Engineer: The target is human serine/threonine-protein phosphatase CPPED1: MSAAEAGGVFHRARGRTLAAFPAEKESEWKGPFYFILGADPQFGLIKAWSTGDCDNGGDEWEQEIRLTEQAVQAINKLNPKPKFFVLCGDLIHAMPGKPWRTEQTEDLKRVLRAVDRAIPLVLVSGNHDIGNTPTAETVEEFCRTWGDDYFSFWVGGVLFLVLNSQFYENPSKCPSLKQAQDQWLDEQLSIARQRHCQHAIVFQHIPLFLESIDEDDDYYFNLSKSTRKKLADKFIHAGVKVVFSGHYHRNAGGTYQNLDMVVSSAIGCQLGRDPHGLRVVVVTAEKIVHRYYSLDELSEKGIEDDLMDLIKKK

The starting nanobody, numbered sequentially, is: QVQLQESGGGLVQPGGSLRLSCAASGFEFDDHWMSWVRQAPGEGREWVSSISQKGEYKFYADSVKGRFTIARDNVKNTLYLLMDSLKSDDTAVYYCARMRYYGMTFDSWGQGTQVTVSS

Computed backbone of the complex, before any changes:
């Protein structure tokens, strides 16, 4: 694989920034624009789920390859091109140390190399990518493979924050790494408030909540009530308008005050009725509008006219 | 209330065939992966086969691959297991099970149907 081909997909976040979007070129409003959000390609889960043995990494992932190839093809057809394609965690199924992890990783890299070179990838870490209980070593492996686990970047006057949400679920084997993210996050949220950015948007794998800030703890699919309220209050204070997540393998979400929690369903294995799909997210000066599309719909019909009108407004 | 009711078991000779059915009610059937699990006398439960919500993905244990076929009818809310080329080792109580959303466990299952394969 040539360095240019690997670099086009894997010139990932370094130094807590994303070089695809230099801040000096992206600090002013240049919308409307849109991006594509996918989640949970999770190569291996369909087989692992089907056999009731999620601990062994899943030894087949041809279905996830086909689905993710379909997603890439649908994205590559879009005109105008989206500003970026974000994968909101659980890139592969096999957790650190589990069988098939290397093979799943290499196949996903190969599939993602087919994304149009003009469309930057934004990769968010999920619990399967760094482990349910991350360590310095598992985080280091993710960063070598995919780029930084948390970082920020600007697109057209909008601040995007990518968080490692596993630090909020279980930091017990990496408390200093969580502390570093907390300090960095507070700084980024201060920047969002001080600079009067057009919008601020968060990507994290684990949703704050699935329906309501006051819902019961799920102990896997949402963050604990104390944690999610603390984060949500920080986000609201800084003017963050929406958090996008995966992890649930179902569409879900709700609103807490003026913060939207948007949970997007999977490219890969579904745990509910939703089709395999992608979310189109349109950013205008005033608002953020989003809609989930099945892979078939997006491939066959493209983006619906009402969203396309928002994207093409002068 | 989630209800799963298996039927179609019986006594059959080696090499024979059976079709198991599982009537489902009390939940959105097409919202869930479904499985067949069996338990031979004195043994633990053994996963047999699973099928996705719309039937697009089907998986089988190695011991039954090529002989058993899983299917579902989402209009009738019914899960099926077509068993061909039956062997004495297939003798077990067969359970229909609904897969849980996380942890890869089963959160509901029926009372089972006995399949006995003997010469």
């Amino acid at each position: 694989m040539s360095a240019a081909e690997a670099g086009g997909v894997f010139h990932r976040a370094r130094g807590r920034t994303l070089a695809a979007f230099p801040a000096e070129k992206e600090s002013e409003w240049k919308g409307p624009f849109y991006f594509i959000l996918g989640a949970d390609p999770q190569f291996g889960l369909i087989k692992a789920w089907s056999t009731g043995d999620c601990d062994n990494g899943g030894d087949e992932w041809e279905q996830e390859i086909r689905l993710t190839e379909q997603a890439v093809q649908a994205i590559n057809k879009l005109n105008p091109k989206p500003k970026f394609f974000v994968l909101c965690g659980d890139l592969i199924h096999a957790m650190p140390g589990k069988p098939w992890r290397t093979e799943q990783t290499e196949d996903l890299k190969r599939v993602l190399r087919a994304v149009d070179r003009a469309i930057p990838l934004v990769l968010v870490s999920g619990n399967h990518d760094i482990g349910n209980t991350p360590t310095a070593e598992t985080v280091e492996e993710f960063c070598r493979t995919w780029g930084d686990d948390y970082f920020s970047f600007w697109v057209g006057g909008v601040l995007f924050l990518v968080l490692n949400s596993q630090f909020y679920e279980n930091p017990s084997k990496c408390p200093s790494l969580k502390q570093a993210q907390d300090q960095w996050l507070d700084e980024q949220l201060s920047i969002a408030r001080q600079r009067h950015c057009q919008h601020a948007i968060v990507f994290q794998h684990i949703p704050l909540f699935l329906e309501s800030i006051d819902e019961d703890d799920d102990y896997y699919f949402n963050l604990s009530k104390s944690t999610r309220k603390k984060l949500a209050d920080k986000f609201i204070h800084a003017g963050v308008k929406v958090v996008f997540s995966g992890h649930y393998h179902r569409n879900a979400g709700g609103t807490y005050q003026n913060l939207d929690m948007v949970v997007s369903s999977a490219i890969g294995c579904q745990l509910g009725r939703d089709p395999h799909g992608l979310r189109v997210v349109v950013v205008t000066a005033e608002k953020i509008v989003h809609r989930y599309y099945s892979l078939d719909e997006l491939s066959e019909k493209g983006i619906e006219d009402d969203l396309m009108d928002l994207i093409k407004k002068k | 209330q989630v209800q799963l009711q298996e039927s179609g078991g019986g006594l059959v000779q080696p090499g024979g065939s059976l079709r198991l059915s599982c009537a489902a009610s009390g939940f959105e059937f097409d919202d869930h992966w479904m499985s067949w699990v069996r338990q031979a006398p004195g043994e633990g439960r053994e996963w047999v086969s699973s099928i996705s919500q719309k039937g697009e993905y089907k998986f089988y244990a190695d011991s039954v691959k090529g002989r058993f076929t899983i299917a579902r009818d989402n209009v009738k809310n019914t899960l099926y297991l077509l068993m061909d080329s039956l062997k004495s080792d297939d003798t077990a109580v067969y359970y229909c099970a609904r897969m849980r959303y996380y942890g890869m466990t089963f959160d509901s299952w029926g009372q089972g149907t006995q399949v006995t394969v003997s010469s």

Analyst: All structures and binding outcomes here are computed, not measured.

Engineer: What happens to binding with M99T+M104I, in the binder's CDR3?

Analyst: The starting design has no reliable placement on the target, so neither methionine has known contacts. Binding likely goes down. The variant cannot be placed either, leaving the cause unclear.

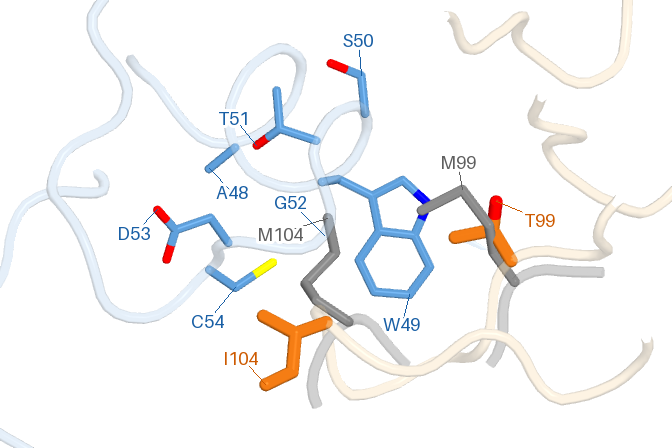
M99T+M104I near target Trp49 and Cys54, with old side chains gray, new ones orange and target residues blue. In every panel, a dashed line is a polar contact in that particular model; the text counts only contacts that most of the models share.

Engineer: How would you characterise Q53M, in CDR2?

Analyst: Gln53's partners are likewise unknown. Predicted binding is impaired, so glutamine stays. Its amide may make hydrogen bonds that methionine cannot, but no dependable structure shows this here.

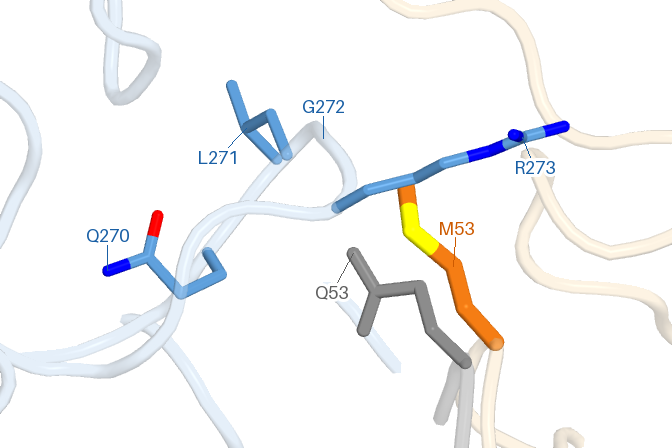
Q53M near target Gln270 and Gly272.

Engineer: Is E56H+M99I, spanning CDR2 and CDR3, likely to make the binder stickier?

Analyst: Neither Glu56 nor Met99 has assignable contacts. Binding is likely unchanged, and the start remains the current lead. Placement stays uncertain, and the changes could be neutral or offsetting.

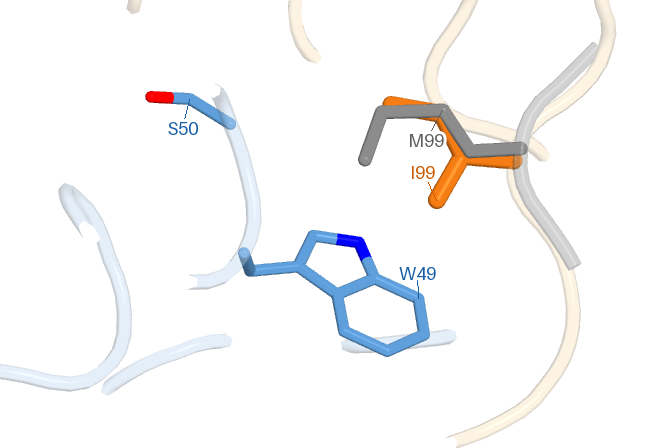
M99I near target Trp49 and Ser50.

Engineer: How would binding shift with F59Y+M99L, in the same two loops?

Analyst: What Phe59 and Met99 touch is unresolved. Binding would probably strengthen, and this becomes the current lead. The binder now has a credible position, with Tyr59 against the target's helical Ile46, Lys47 and Ser50, and Leu99 against target Trp49. Tyrosine may suit that partly polar surface, and leucine the indole ring, but neither earns separate credit.

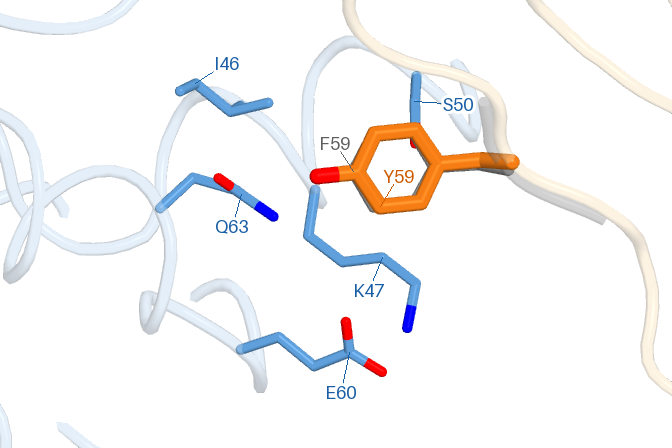
F59Y near target Ile46, Lys47 and Ser50.

Engineer: Does Y102L, in CDR3, give better predicted affinity than the current lead has?

Analyst: Tyr102 rests against target Tyr220. Predicted affinity is about equal, so tyrosine stays. Leucine finds no lasting partner, and links from binder Asp31 to target Arg273 and binder Trp33 to target Gln270 disappear. A new hydrogen bond from binder Tyr101 to target Asp218 may compensate.

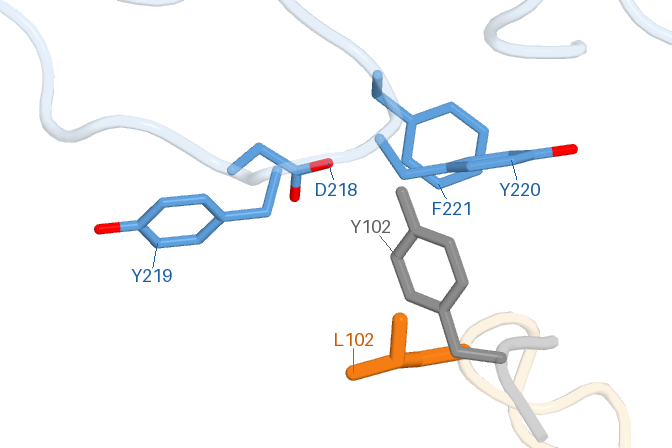
Y102L near target Asp218 and Tyr220.

Engineer: Which is predicted to bind more tightly, the CDR3 variant R100Y or the current lead?

Analyst: Arg100 only grazes target Trp49. The variant is predicted to bind more tightly and is carried forward. Tyr100 also just brushes Trp49, but binder Tyr102 takes over from Met104 against target Trp49 and Cys54, and hydrogen-bonds to target His128. The benefit may be indirect, through a rearranged loop.

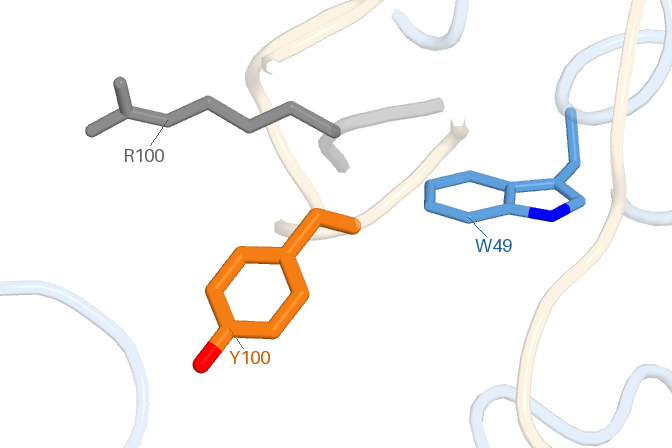
R100Y near target Trp49.

Engineer: What happens to binding with D31L+H32E, in CDR1?

Analyst: Asp31 lies against target Arg273 in a salt bridge, while His32 has no consistent partner. Binding likely drops sharply, and the pair is discarded. The binder can no longer be placed reliably. Losing the charge pairing might contribute, but so might the new glutamate.

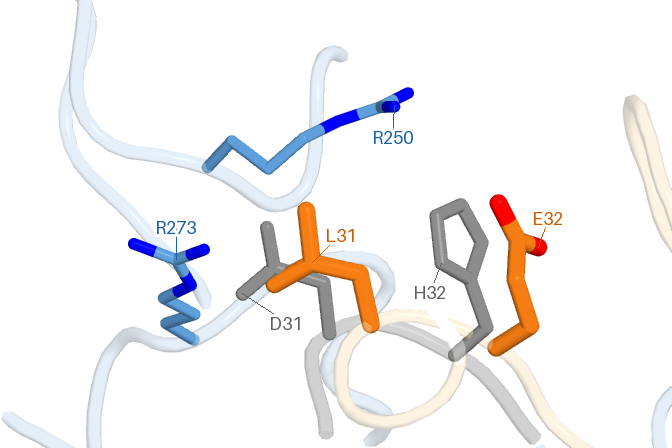
D31L+H32E near target Arg250 and Arg273.

Engineer: How would you characterise Y101K+M104I, in CDR3?

Analyst: Tyr101 hydrogen-bonds to target Asp218's side chain and backbone and leans on target Phe221. Met104 now has no stable contact. Predicted binding is impaired, so neither change stays. Lys101 forms a salt bridge with Asp218, Ile104 stays unengaged, and binder Tyr57 loses its packing against target His276. The bridge may not repay the lost aromatic contacts, though isoleucine could share the blame.

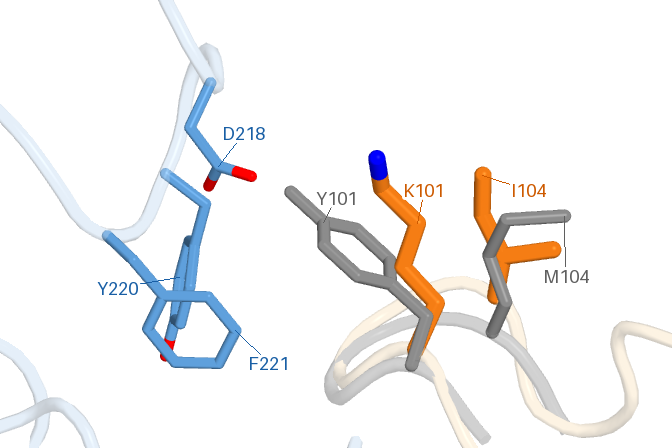
Y101K+M104I near target Asp218, Tyr220 and Phe221.

Engineer: Is Y102R+M104W, also in CDR3, likely to make the binder stickier?

Analyst: Tyr102 touches target Leu45, Trp49, Cys54, Tyr220, Phe221 and Leu271, and hydrogen-bonds to target Gln42 and His128. Met104 remains unengaged. The variant is likely far stickier and becomes the current lead. Trp104 takes over that hydrophobic pocket, while Arg102 forms a salt bridge with target Asp218. Binder Asp31 also gains one with target Arg250. The changes plausibly cooperate, with a large ring filling the pocket and freeing position 102 for charge pairing.

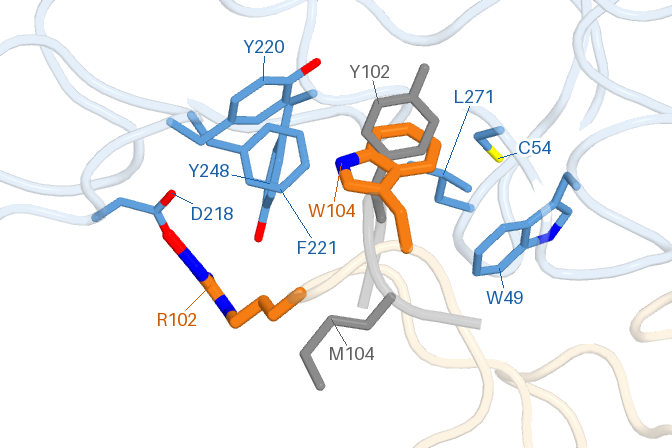
Y102R+M104W near target Trp49, Asp218 and Phe221, with the old binder laid onto the new pose.

Engineer: How would binding shift with R102M?

Analyst: Arg102 holds that bridge to target Asp218. Binding would likely weaken, so arginine stays. Methionine scarcely reaches the aspartate, suggesting that a long side chain needs the positive charge to be useful here.

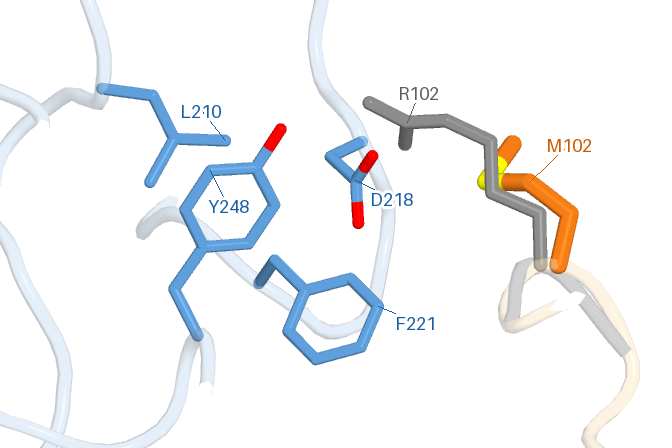
R102M near target Asp218 and Phe221.

Engineer: Does W33M, in CDR1, give better computed affinity?

Analyst: Trp33 covers Ile46, Trp49 and Ser50 on the target helix. Predicted affinity is far poorer, and the current lead stands. Methionine keeps the latter two contacts but misses Ile46. Binder Asp31 also loses its bridge to target Arg250, and Trp104 its contact with target Leu45. A flexible chain may brace the interface less well than a rigid ring.

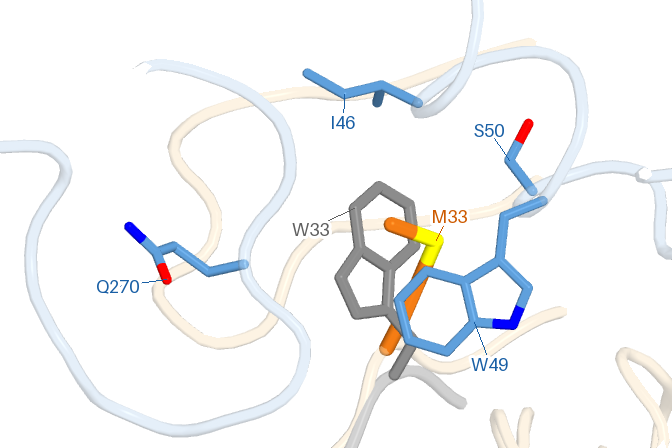
W33M near target Ile46, Trp49 and Ser50.

Engineer: Which is expected to bind more tightly, the CDR2 variant S50Y or the current lead?

Analyst: Binder Ser50 sits against target Ser50 and hydrogen-bonds to its backbone. The current lead is predicted to bind far more tightly and is kept. The variant has no trustworthy placement, possibly because tyrosine is too bulky for such a close approach.

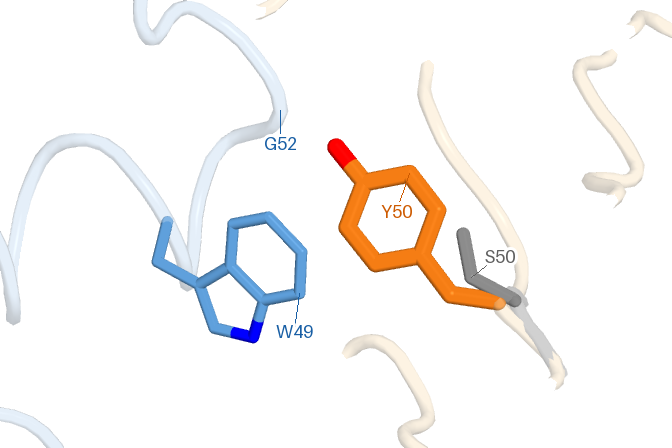
S50Y near target Trp49 and Gly52, with the old binder laid onto the new pose.

Engineer: What happens to binding with W33Y?

Analyst: Trp33 again starts against target Ile46, Trp49 and Ser50. Binding likely stays put, and tryptophan is retained. Tyrosine keeps the same two contacts as methionine, so missing Ile46 cannot alone explain methionine's result. An aromatic ring may be what matters, and binder Tyr57 may help by picking up Ile46.

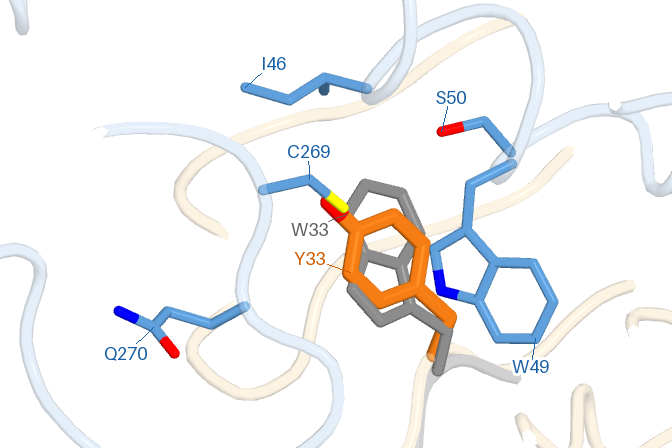
W33Y near target Ile46, Trp49 and Ser50.

Engineer: How would you characterise D31Y, in CDR1?

Analyst: Asp31 forms a salt bridge with target Arg250, touches target Arg273 and hydrogen-bonds to its backbone. Predicted binding improves, and the change is kept. Tyr31 lies against target loop residues Arg250, Gly272 and Arg273, while binder Arg102 adds a hydrogen bond to target Asp218's backbone. Broad ring contact with the arginines may outweigh the lost bridge.

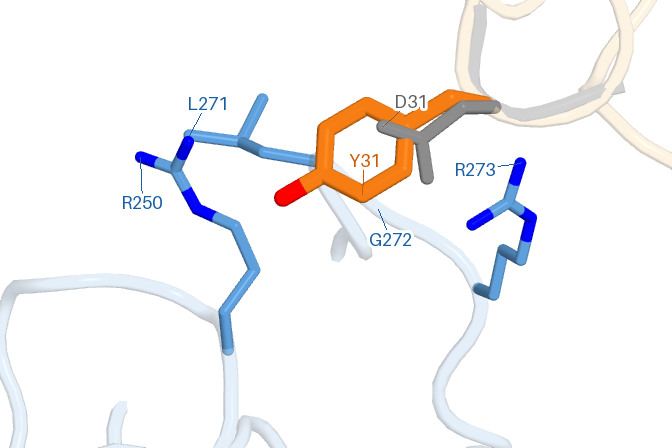
D31Y near target Arg250, Gly272 and Arg273.

Engineer: Which design ranks best overall?

Analyst: The one carrying D31Y+F59Y+M99L+R100Y+Y102R+M104W, with a confidently modelled interface and far better predicted binding than the start: QVQLQESGGGLVQPGGSLRLSCAASGFEFDYHWMSWVRQAPGEGREWVSSISQKGEYKYYADSVKGRFTIARDNVKNTLYLLMDSLKSDDTAVYYCARLYYRGWTFDSWGQGTQVTVSS

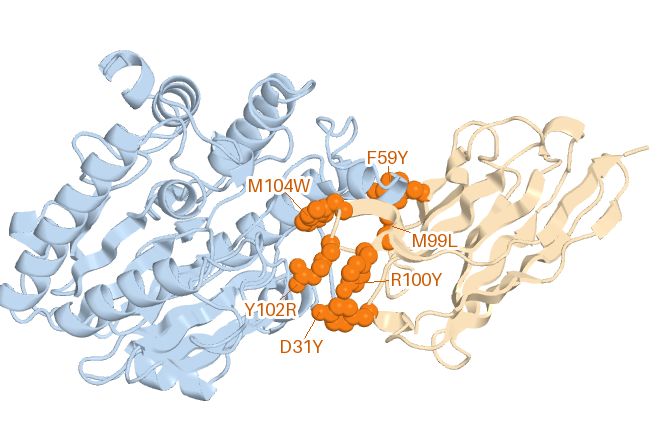
The final complex, with the target pale blue, the binder pale orange and side chains that differ from the start as orange spheres.

Engineer: What does this target want from a binder?

Analyst: The predictions favor a large aromatic at binder position 104, in the pocket around target Trp49 and Phe221, together with arginine at 102 facing target Asp218. Along the target helix, they favor an aromatic at binder position 33, a small serine at 50, and Tyr59 with Leu99. Tyrosine suits position 31, against the target's arginines, and position 100, apparently indirectly.

In the final model, binder Glu28 and Asp30 also pair with target Arg273, Gln53 hydrogen-bonds to the nearby target backbone, and Tyr101 meets target Phe221 and Arg250.

The predictions argue against bulk at binder position 50 and methionine at 33, 53 or 102. M99T+M104I, D31L+H32E and Y101K+M104I are disfavored as pairs, with their individual effects unresolved.